# Reading a minibinder interface, one side chain at a time

The target is an IRF tryptophan pentad repeat domain-containing protein from Amblyomma, possibly a single domain of it: MPRRFTGKLCRYLFDHLERATFGERLRWVDRAAGVFQILWKHGNVSSSTPEEDYAVFVEWHNFKNRRGKKCDPSVAKQRFRAAMDKMKLSILTRWKNQPLEKNFQFRKFPEDDLGQL

The starting design is a 94-residue minibinder: SEAEREERRELFLEFLQPVREQKAEKHYEIRNLRRVEARELREVRASGMSEGEKRREMAEIRREFANSIADTEEELERLDRERAEAIAAYRASQ

Co-folded model of the target and the binder:
């Protein structure tokens, strides 16, 4: 069933979760419940930080193409977090018996977004 | 019962630690946003843009970062409210 709604961010997340574009860095944990994991490393971006660790956030920025300007990856990450919170993609400290791996965060789509699934 | 009281205590502490971690991360985010804002403003000042273009671009940068910082500050306020509510509920259950 194709998803219908809600914000550009939820569509971006759903599309990339379905396609597994970012591998383990953004994947379903419980698709029926709308629970996914997203890589969430704390700390400063350094020259040794893999580009892939910020790709989810940077590609969202590029999709939005705000003013055509390149965005600092750490700012892209912070804006992505704020966008997820505004869309009520709730952080879960646990989900069923699933272990929470280091540097990952569980988030859940709002029930309204799941009504078409 | 003692088992029920201990379970409530464990759930309460499990709630508090992520709140502390989230607050620390959001304070870091604000510092980082300000650092990057300062860098972007310096780059515009050093650019070959006309003076009018510089003023317009710098105003947009300031607005964008102010909005991001305000969003994060609102979240810090929400976390403070959630923490206060959880503490009050825990105390009432004792």
């Amino acid at each position: 069933m194709p998803r219908r709604f809600t914000g550009k961010l939820c569509r971006y997340l759903f599309d990339h979760l379905e396609r597994a574009t970012f591998g383990e860095r953004l994947r379903w944990v419980d698709r029926a419940a709308g629970v996914f994991q997203i890589l969430w490393k704390h700390g400063n971006v350094s020259s040794s930080t893999p580009e892939e660790d910020y790709a989810v956030f940077v590609e969202w920025h590029n999709f939005k193409n705000r003013r055509g300007k390149k965005c600092d990856p750490s700012v892209a990450k912070q804006r992505f977090r704020a966008a997820m919170d505004k869309m009520k993609l709730s952080i879960l400290t646990r989900w069923k018996n699933q272990p929470l791996e280091k540097n990952f965060q569980f988030r859940k789509f709002p029930e309204d977004d799941l009504g078409q699934l | 019962s003692e088992a029920e009281r201990e379970e409530r205590r464990e759930l309460f502490l499990e709630f508090l630690q992520p709140v502390r971690e989230q607050k620390a991360e959001k304070h870091y985010e604000i510092r980082n946003l300000r650092r990057v804002e300062a860098r972007e403003l310096r780059e515009v000042r050093a650019s070959g843009m006309s003076e009018g273009e510089k003023r317009r671009e710098m105003a947009e940068i300031r607005r964008e970062f102010a909005n991001s910082i305000a969003d994060t500050e609102e979240e810090l306020e929400r976390l403070d409210r959630e923490r206060a509510e959880a503490i009050a509920a825990y105390r009432a259950s004792q």

The site spans the target's helical residues Ser74, Val75, Gln78, Arg79, Arg81, Ala82, Asp85 and Lys86, along with Trp40 on a strand and Asn44, Lys69 and Asp72 in loops. The binder faces it with helices 1 and 2.

All structures and binding effects here are predicted from computer models, not measured. Each trial makes one replacement in the binder and is compared with the parent sequence, meaning the best design so far.

## Trial 1

Q: If Leu33→Ile goes into the binder, is the complex more or less stable?

A: Much less stable, by prediction. Leu33, on helix 1, rests against the target's Val75, whereas the isoleucine variant finds no reliable binding position. Isoleucine is equally hydrophobic but branches next to the backbone, so shape is the likely problem.

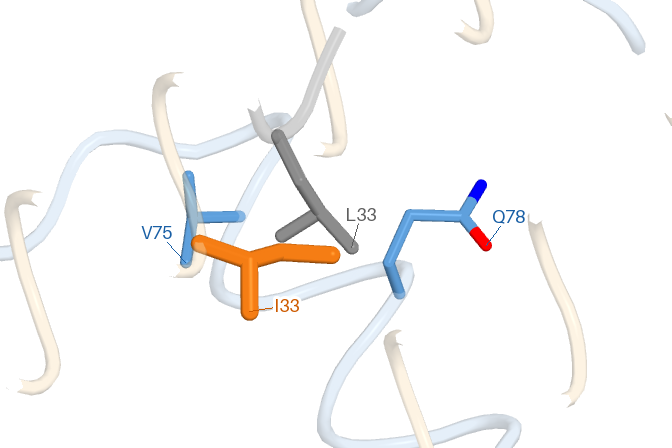
Leu33→Ile near target Val75 and Gln78, with the old side chain gray, the new one orange and target residues blue. These views use one predicted model apiece and draw its polar contacts as dashes; the text follows the consensus of the predictions, so the two can differ.

## Trial 2

Q: Does Glu29→Lys tighten or loosen the grip on the target?

A: It is predicted to loosen it greatly. Glu29, on helix 1, lies against the target's Gln78 and Arg81 and forms a salt bridge with the arginine. With lysine, the model cannot place the binder with confidence, probably because attraction to Arg81 becomes repulsion.

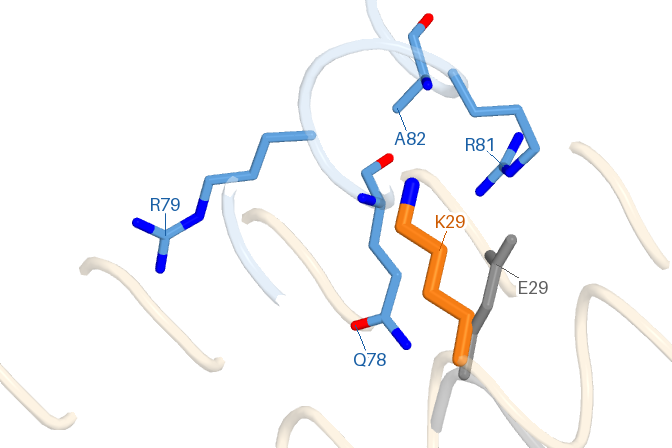
Glu29→Lys laid onto the earlier design's pose, with target Gln78, Arg79, Arg81 and Ala82.

## Trial 3

Q: Would swapping the parent sequence for the Arg39→Phe variant improve our hit?

A: No, it is a predicted setback. Arg39, on helix 1, forms a salt bridge with the target's Asp72, while phenylalanine makes no lasting contact. An uncharged ring seems a poor partner for this acidic loop residue.

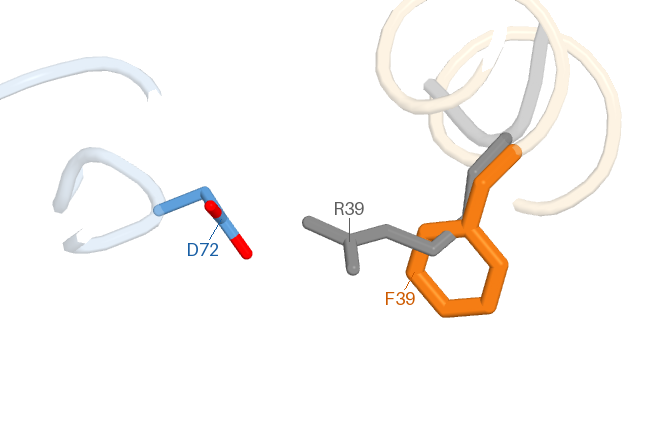
Arg39→Phe beside target Asp72.

## Trial 4

Q: Does Ser68→Asp damage the interface?

A: No, modelled binding benefits greatly. Ser68, on helix 2, hydrogen-bonds to the target's Arg79. Aspartate nestles against that arginine and forms a salt bridge, and adding a complementary charge plausibly explains the gain. Elsewhere, the binder's Glu29 gains a backbone hydrogen bond with target Gln78, while its Asp71 stops packing against target Lys86. This variant becomes the parent sequence.

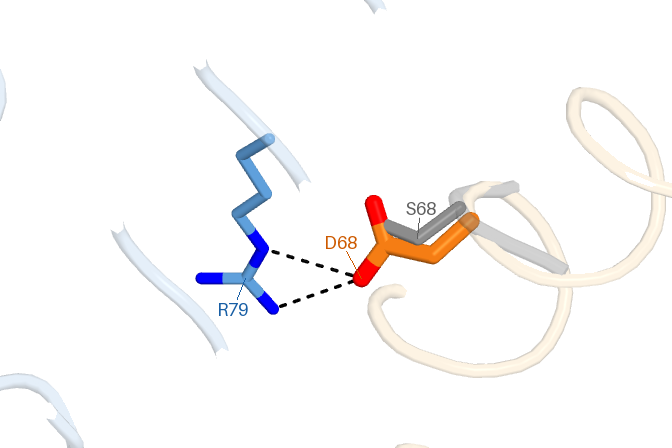
Ser68→Asp beside target Arg79.

## Trial 5

Q: With Glu75→Ser, is the complex more or less stable?

A: About equally stable in the model, so the parent sequence stays. Glu75, on helix 2, pairs with the target's Arg81 but also sits near the like-charged Asp85. Serine only grazes them, and the binder's Glu29 now packs against Arg81. Losing an attraction and a repulsion together may roughly cancel out.

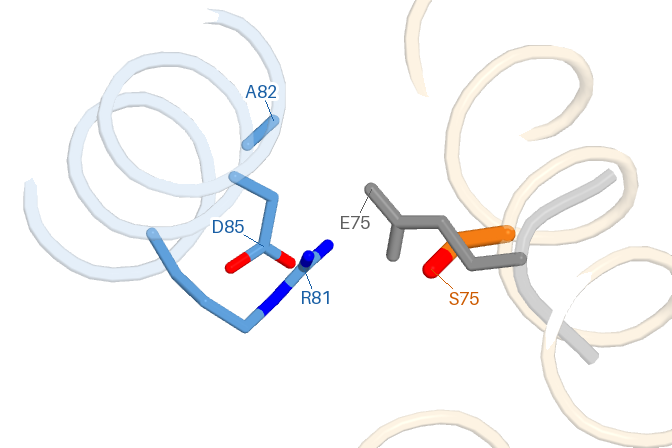
Glu75→Ser near target Arg81, Ala82 and Asp85.

## Trial 6

Q: Does Glu75→Leu tighten or loosen the grip?

A: It loosens the predicted grip. Leucine trades the salt bridge for packing against the target's Arg81 and Asp85, and the binder's Lys26 also comes to rest on Arg81. Serine gives up the same bridge harmlessly, so the cost more likely comes from pressing a hydrophobic group against charged residues.

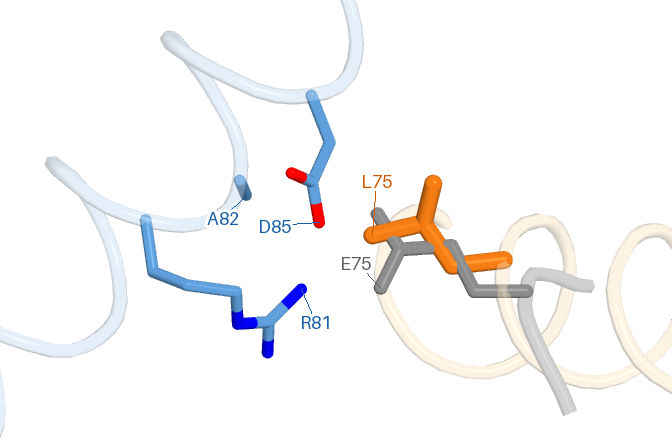
Glu75→Leu near target Arg81, Ala82 and Asp85.

## Trial 7

Q: Would the Glu64→Gln variant be an improvement on the parent sequence?

A: No, the prediction is a large setback. In the parent sequence, Glu64 on helix 2 only skims the target's Lys69 and Arg79, and glutamine skims just Arg79. Binder Glu29 loses its backbone hydrogen bond with target Gln78, and binder Glu75 its bridge to target Arg81. Such faint local contacts hardly explain the drop, though a negative charge may help near basic residues without pairing directly.

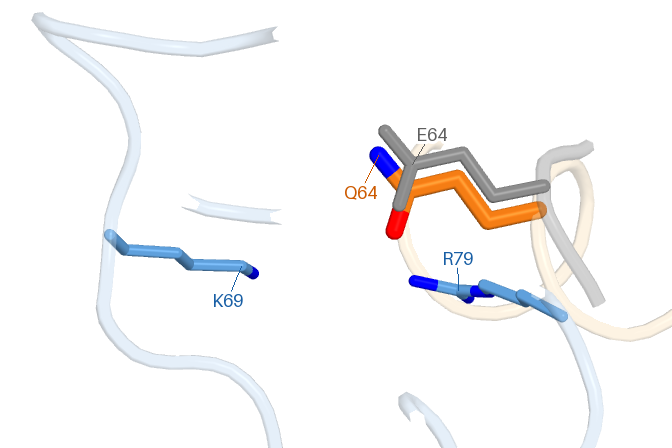
Glu64→Gln near target Lys69 and Arg79.

## Trial 8

Q: Can you tell whether Glu29→Gln harms the interface?

A: Yes, predicted binding suffers badly. Glutamate holds the target's Gln78 and Arg81, whereas glutamine merely brushes Asn44 and Gln78. The binder shifts, and its Glu25, Tyr28 and Asn32 lose hydrogen bonds to target Trp40, Asn44 and Gln78 respectively, although its Glu57 gains a salt bridge with target Arg67. Since glutamine is nearly the same size, the charge appears to be what anchors helix 1.

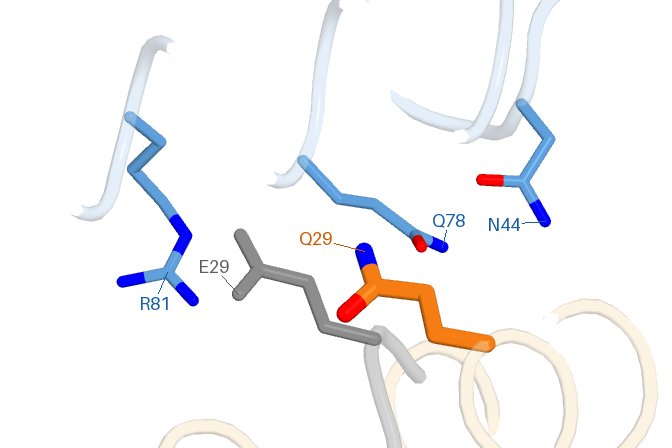
Glu29→Gln with target Asn44, Gln78 and Arg81.

## Trial 9

Q: If Glu25→Asp goes in, is the complex more or less stable?

A: Less stable, the model says. Glu25, on helix 1, lies against the target's Trp40 and hydrogen-bonds to it. Aspartate bonds to His42 instead, and a new salt bridge between binder Glu64 and target Arg67 does not compensate. The charge is unchanged, which suggests that reach matters here.

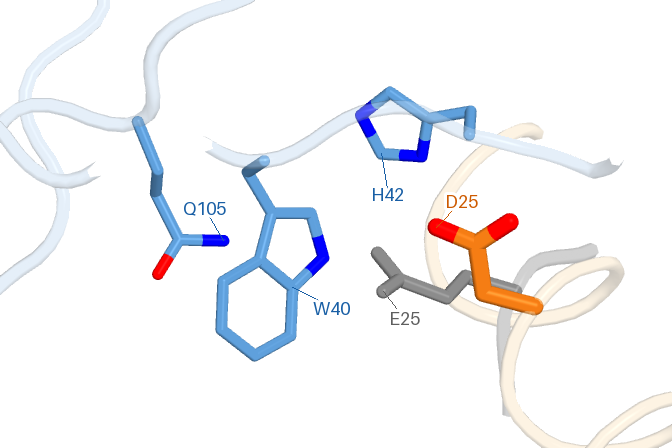
Glu25→Asp near target Trp40, His42 and Gln105.

## Trial 10

Q: Does Glu25→Leu tighten or loosen the hold on the target?

A: It loosens the computed hold considerably. Leucine keeps neither glutamate's contact with target Trp40 nor any other stable one. Binder Glu57 picks up target Arg67, but the backbone hydrogen bond between binder Glu29 and target Gln78 disappears. A tryptophan neighbour apparently does not make this a hydrophobic pocket.

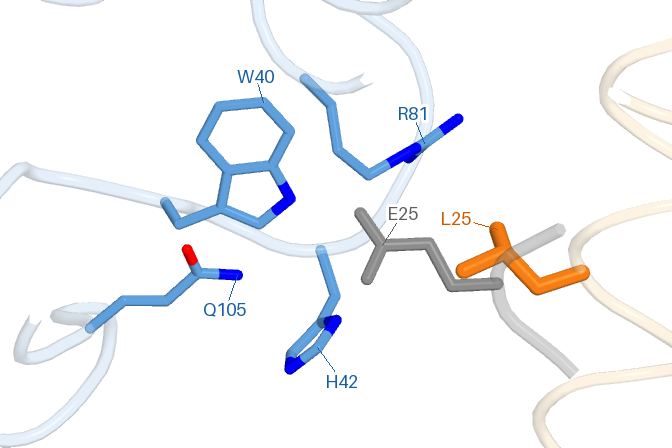
Glu25→Leu near target Trp40, His42, Arg81 and Gln105.

## Trial 11

Q: Would trading the parent sequence for the Asp68→Met variant improve our hit?

A: No, a major setback is predicted. Methionine lies against the target's Gln78 and Arg79 but cannot form aspartate's salt bridge. The binder moves: its Glu25, Asn32 and Glu40 find new partners in target Gly43, Asp72 and Arg79, while its hydrogen bonds to Trp40, Asn44 and Gln78 from Glu25, Tyr28 and Glu29 break. Packing alone seems no substitute for charge at position 68.

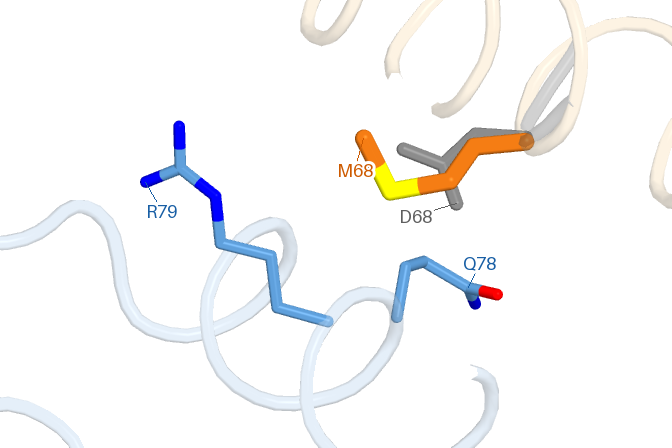
Asp68→Met with target Gln78 and Arg79, the old binder laid onto the new pose.

## Trial 12

Q: Is the interface damaged by Glu14→Ile?

A: Yes, modelled binding suffers. Glu14, on helix 1, forms a salt bridge with the target's Arg94, away from the main site, and isoleucine finds no regular partner. Binder Glu25 gains a hydrogen bond to target His42, and binder Glu75 loses its bridge to target Arg81. The outlying charge pair may be contributing.

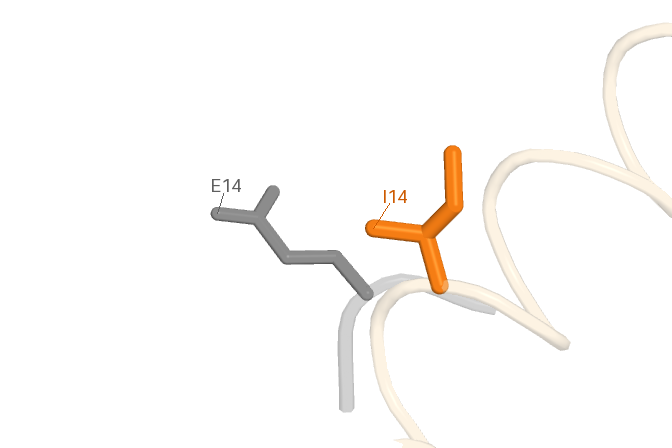
Glu14→Ile, the old binder laid onto the new pose, with no target residue close enough to draw.

## Trial 13

Q: With Asp68 now in the parent sequence, does Glu29→Lys make the complex more or less stable?

A: Far less stable, again by prediction. Glutamate's hold on target Gln78 and Arg81 gives way to a binder with no dependable placement. The salt bridge from Asp68 apparently cannot offset a positive charge facing Arg81.

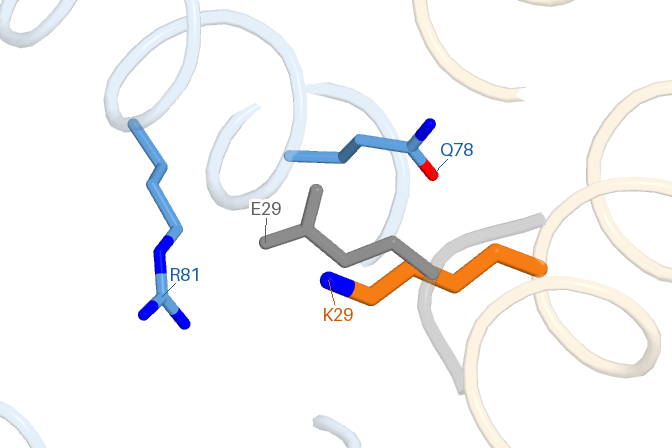
Glu29→Lys with target Gln78 and Arg81.

## Trial 14

Q: Does Val36→Ile tighten or loosen the grip?

A: It is expected to loosen it sharply. At this helix 1 position, both side chains pack against the target's Asp72 and Val75. With isoleucine, however, binder Asn32 loses its hydrogen bonds to target Ser74 and Gln78, and binder Glu29 its backbone bond with Gln78. New contacts from binder Tyr28 to target Gly43 and Asn44, and from binder Leu33 to Gln78, do not compensate. The extra carbon may wedge a snug fit out of alignment.

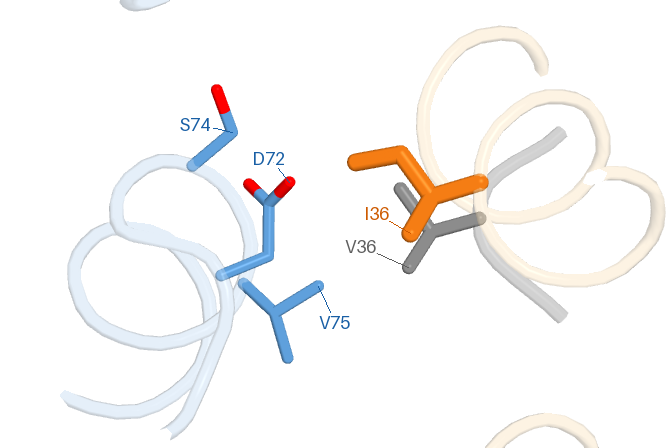
Val36→Ile with target Asp72, Ser74 and Val75.

## Trial 15

Q: Would switching to the Glu25→Trp variant improve our hit?

A: No, it is a large setback in the model. Tryptophan settles against the target's His42 and Gly43 rather than Trp40. Taken with aspartate and leucine, this suggests that the position suits a long, flexible, polar side chain.

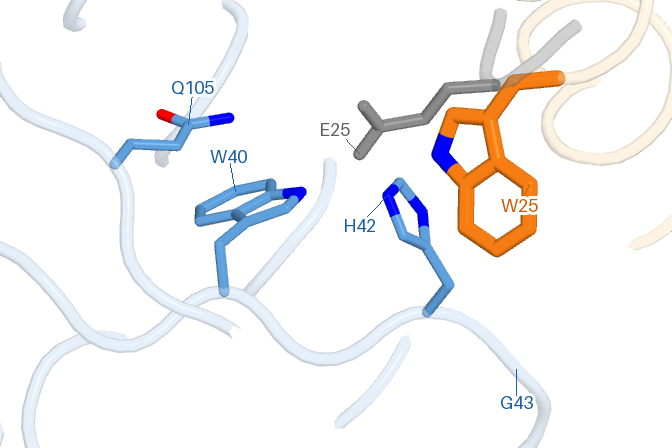
Glu25→Trp near target Trp40, His42, Gly43 and Gln105.

## Trial 16

Q: Can you tell whether Leu33→Tyr damages the interface?

A: It does not; predicted binding benefits. Tyrosine keeps leucine's contact with the target's Val75 and extends to Gln78. Unlike isoleucine, it does not branch next to the backbone, and its ring probably covers more of the target helix. Binder Glu25 loses its hydrogen bond to target Trp40, so that bond alone is unlikely to explain the results at position 25. This variant becomes the parent sequence.

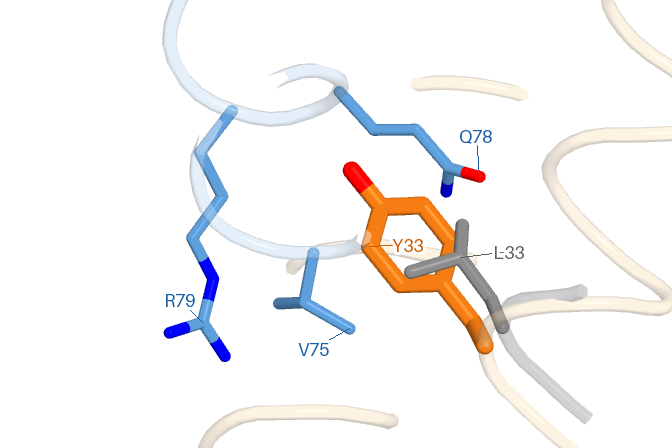
Leu33→Tyr with target Val75, Gln78 and Arg79.

## Trial 17

Q: If Phe65→Tyr goes into the binder, is the complex more or less stable?

A: About equally stable, as computed, and the replacement is not kept. Either ring packs from helix 2 onto the target's Val75, so the added hydroxyl seems to matter little. A salt bridge between binder Lys26 and target Asp85 appears without clear benefit.

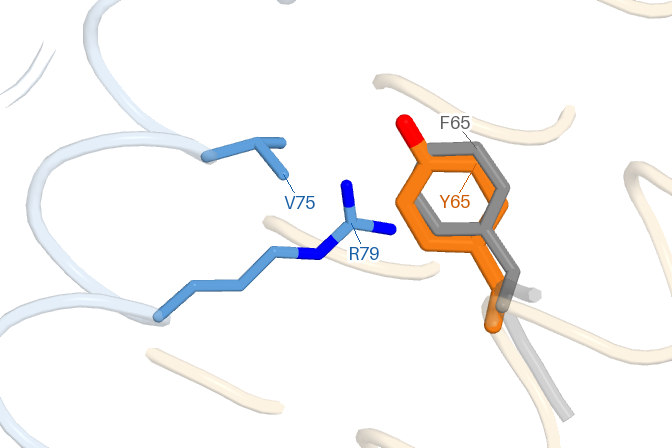
Phe65→Tyr near target Val75 and Arg79.

## Trial 18

Q: Does Glu57→Asp tighten or loosen the grip?

A: Neither, the model suggests, so the parent sequence stands. Glu57, on helix 2, forms a salt bridge with the target's Lys69, which the shorter aspartate does not maintain. This pairing with a loop residue seems to add little.

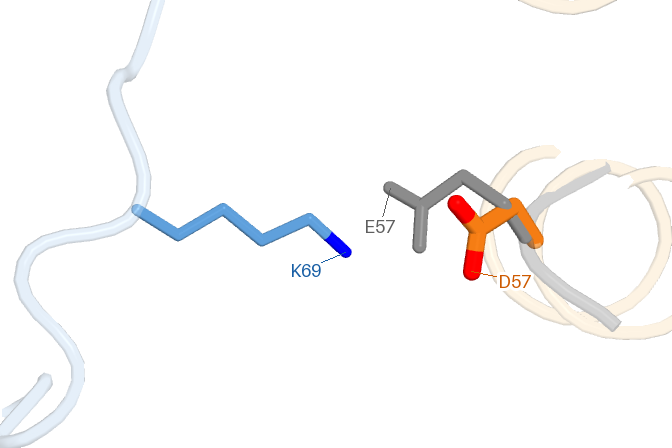
Glu57→Asp near target Lys69.

## Trial 19

Q: Would swapping the parent sequence for the Glu29→Leu variant improve our hit?

A: No, a severe setback is predicted. Leucine still packs against the target's Gln78, but the backbone hydrogen bond there and the salt bridge with Arg81 are gone. Binder Tyr28 gains packing on target Asn44, while binder Asn32 loses its packing on Gln78. As with lysine and glutamine, the missing negative charge is the likely cause.

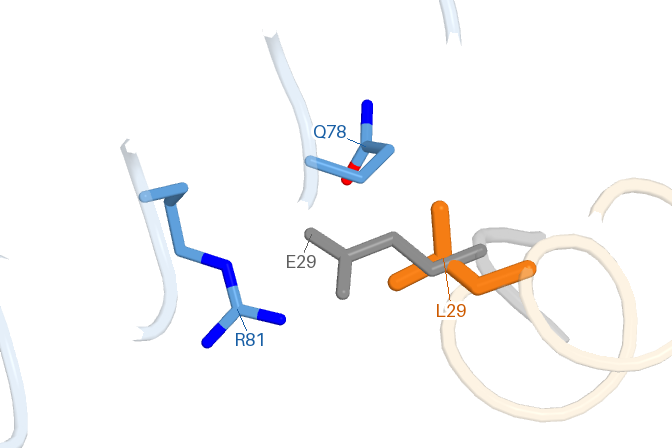
Glu29→Leu with target Gln78 and Arg81.

## What this target wants

The best design carries Ser68→Asp and Leu33→Tyr. It has a confidently modelled interface and is predicted to bind far better than the start.

Its sequence is: SEAEREERRELFLEFLQPVREQKAEKHYEIRNYRRVEARELREVRASGMSEGEKRREMAEIRREFANDIADTEEELERLDRERAEAIAAYRASQ

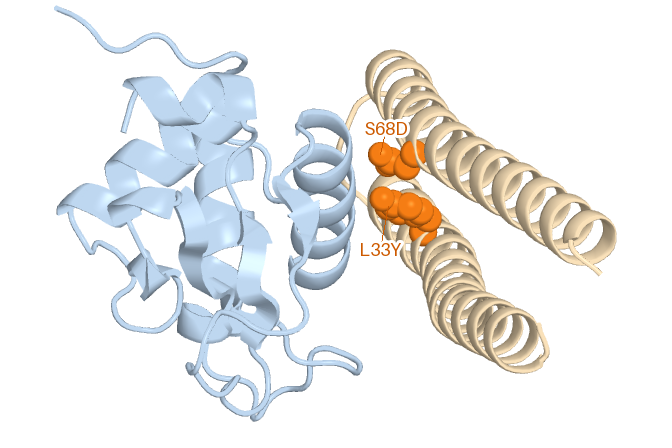
The whole final complex, with the target pale blue, the binder pale orange and side chains that differ from the start as orange spheres.

The predictions favor acidic side chains facing the target's arginines: binder Glu29 at Arg81 and binder Asp68 at Arg79. They also favor keeping the binder's Glu14, Glu25 and Glu64, for less certain reasons, and its Arg39 opposite target Asp72.

Around the target's Val75, they favor closely fitted packing from the binder: tyrosine at 33, valine at 36, and phenylalanine or tyrosine at 65. Binder Tyr28 and Asn32 add hydrogen bonds, and binder Asp71 pairs with target Lys86, though none of these is tested by replacement. There is latitude at binder positions 57, which accepts aspartate, and 75, which accepts serine.

The predictions argue against neutralizing Glu29 or Glu64, reversing the charge at 29, shortening Glu25, putting isoleucine at 33 or 36, and substituting hydrophobic side chains for the binder's charged residues at 14, 25, 29, 39, 68 or 75.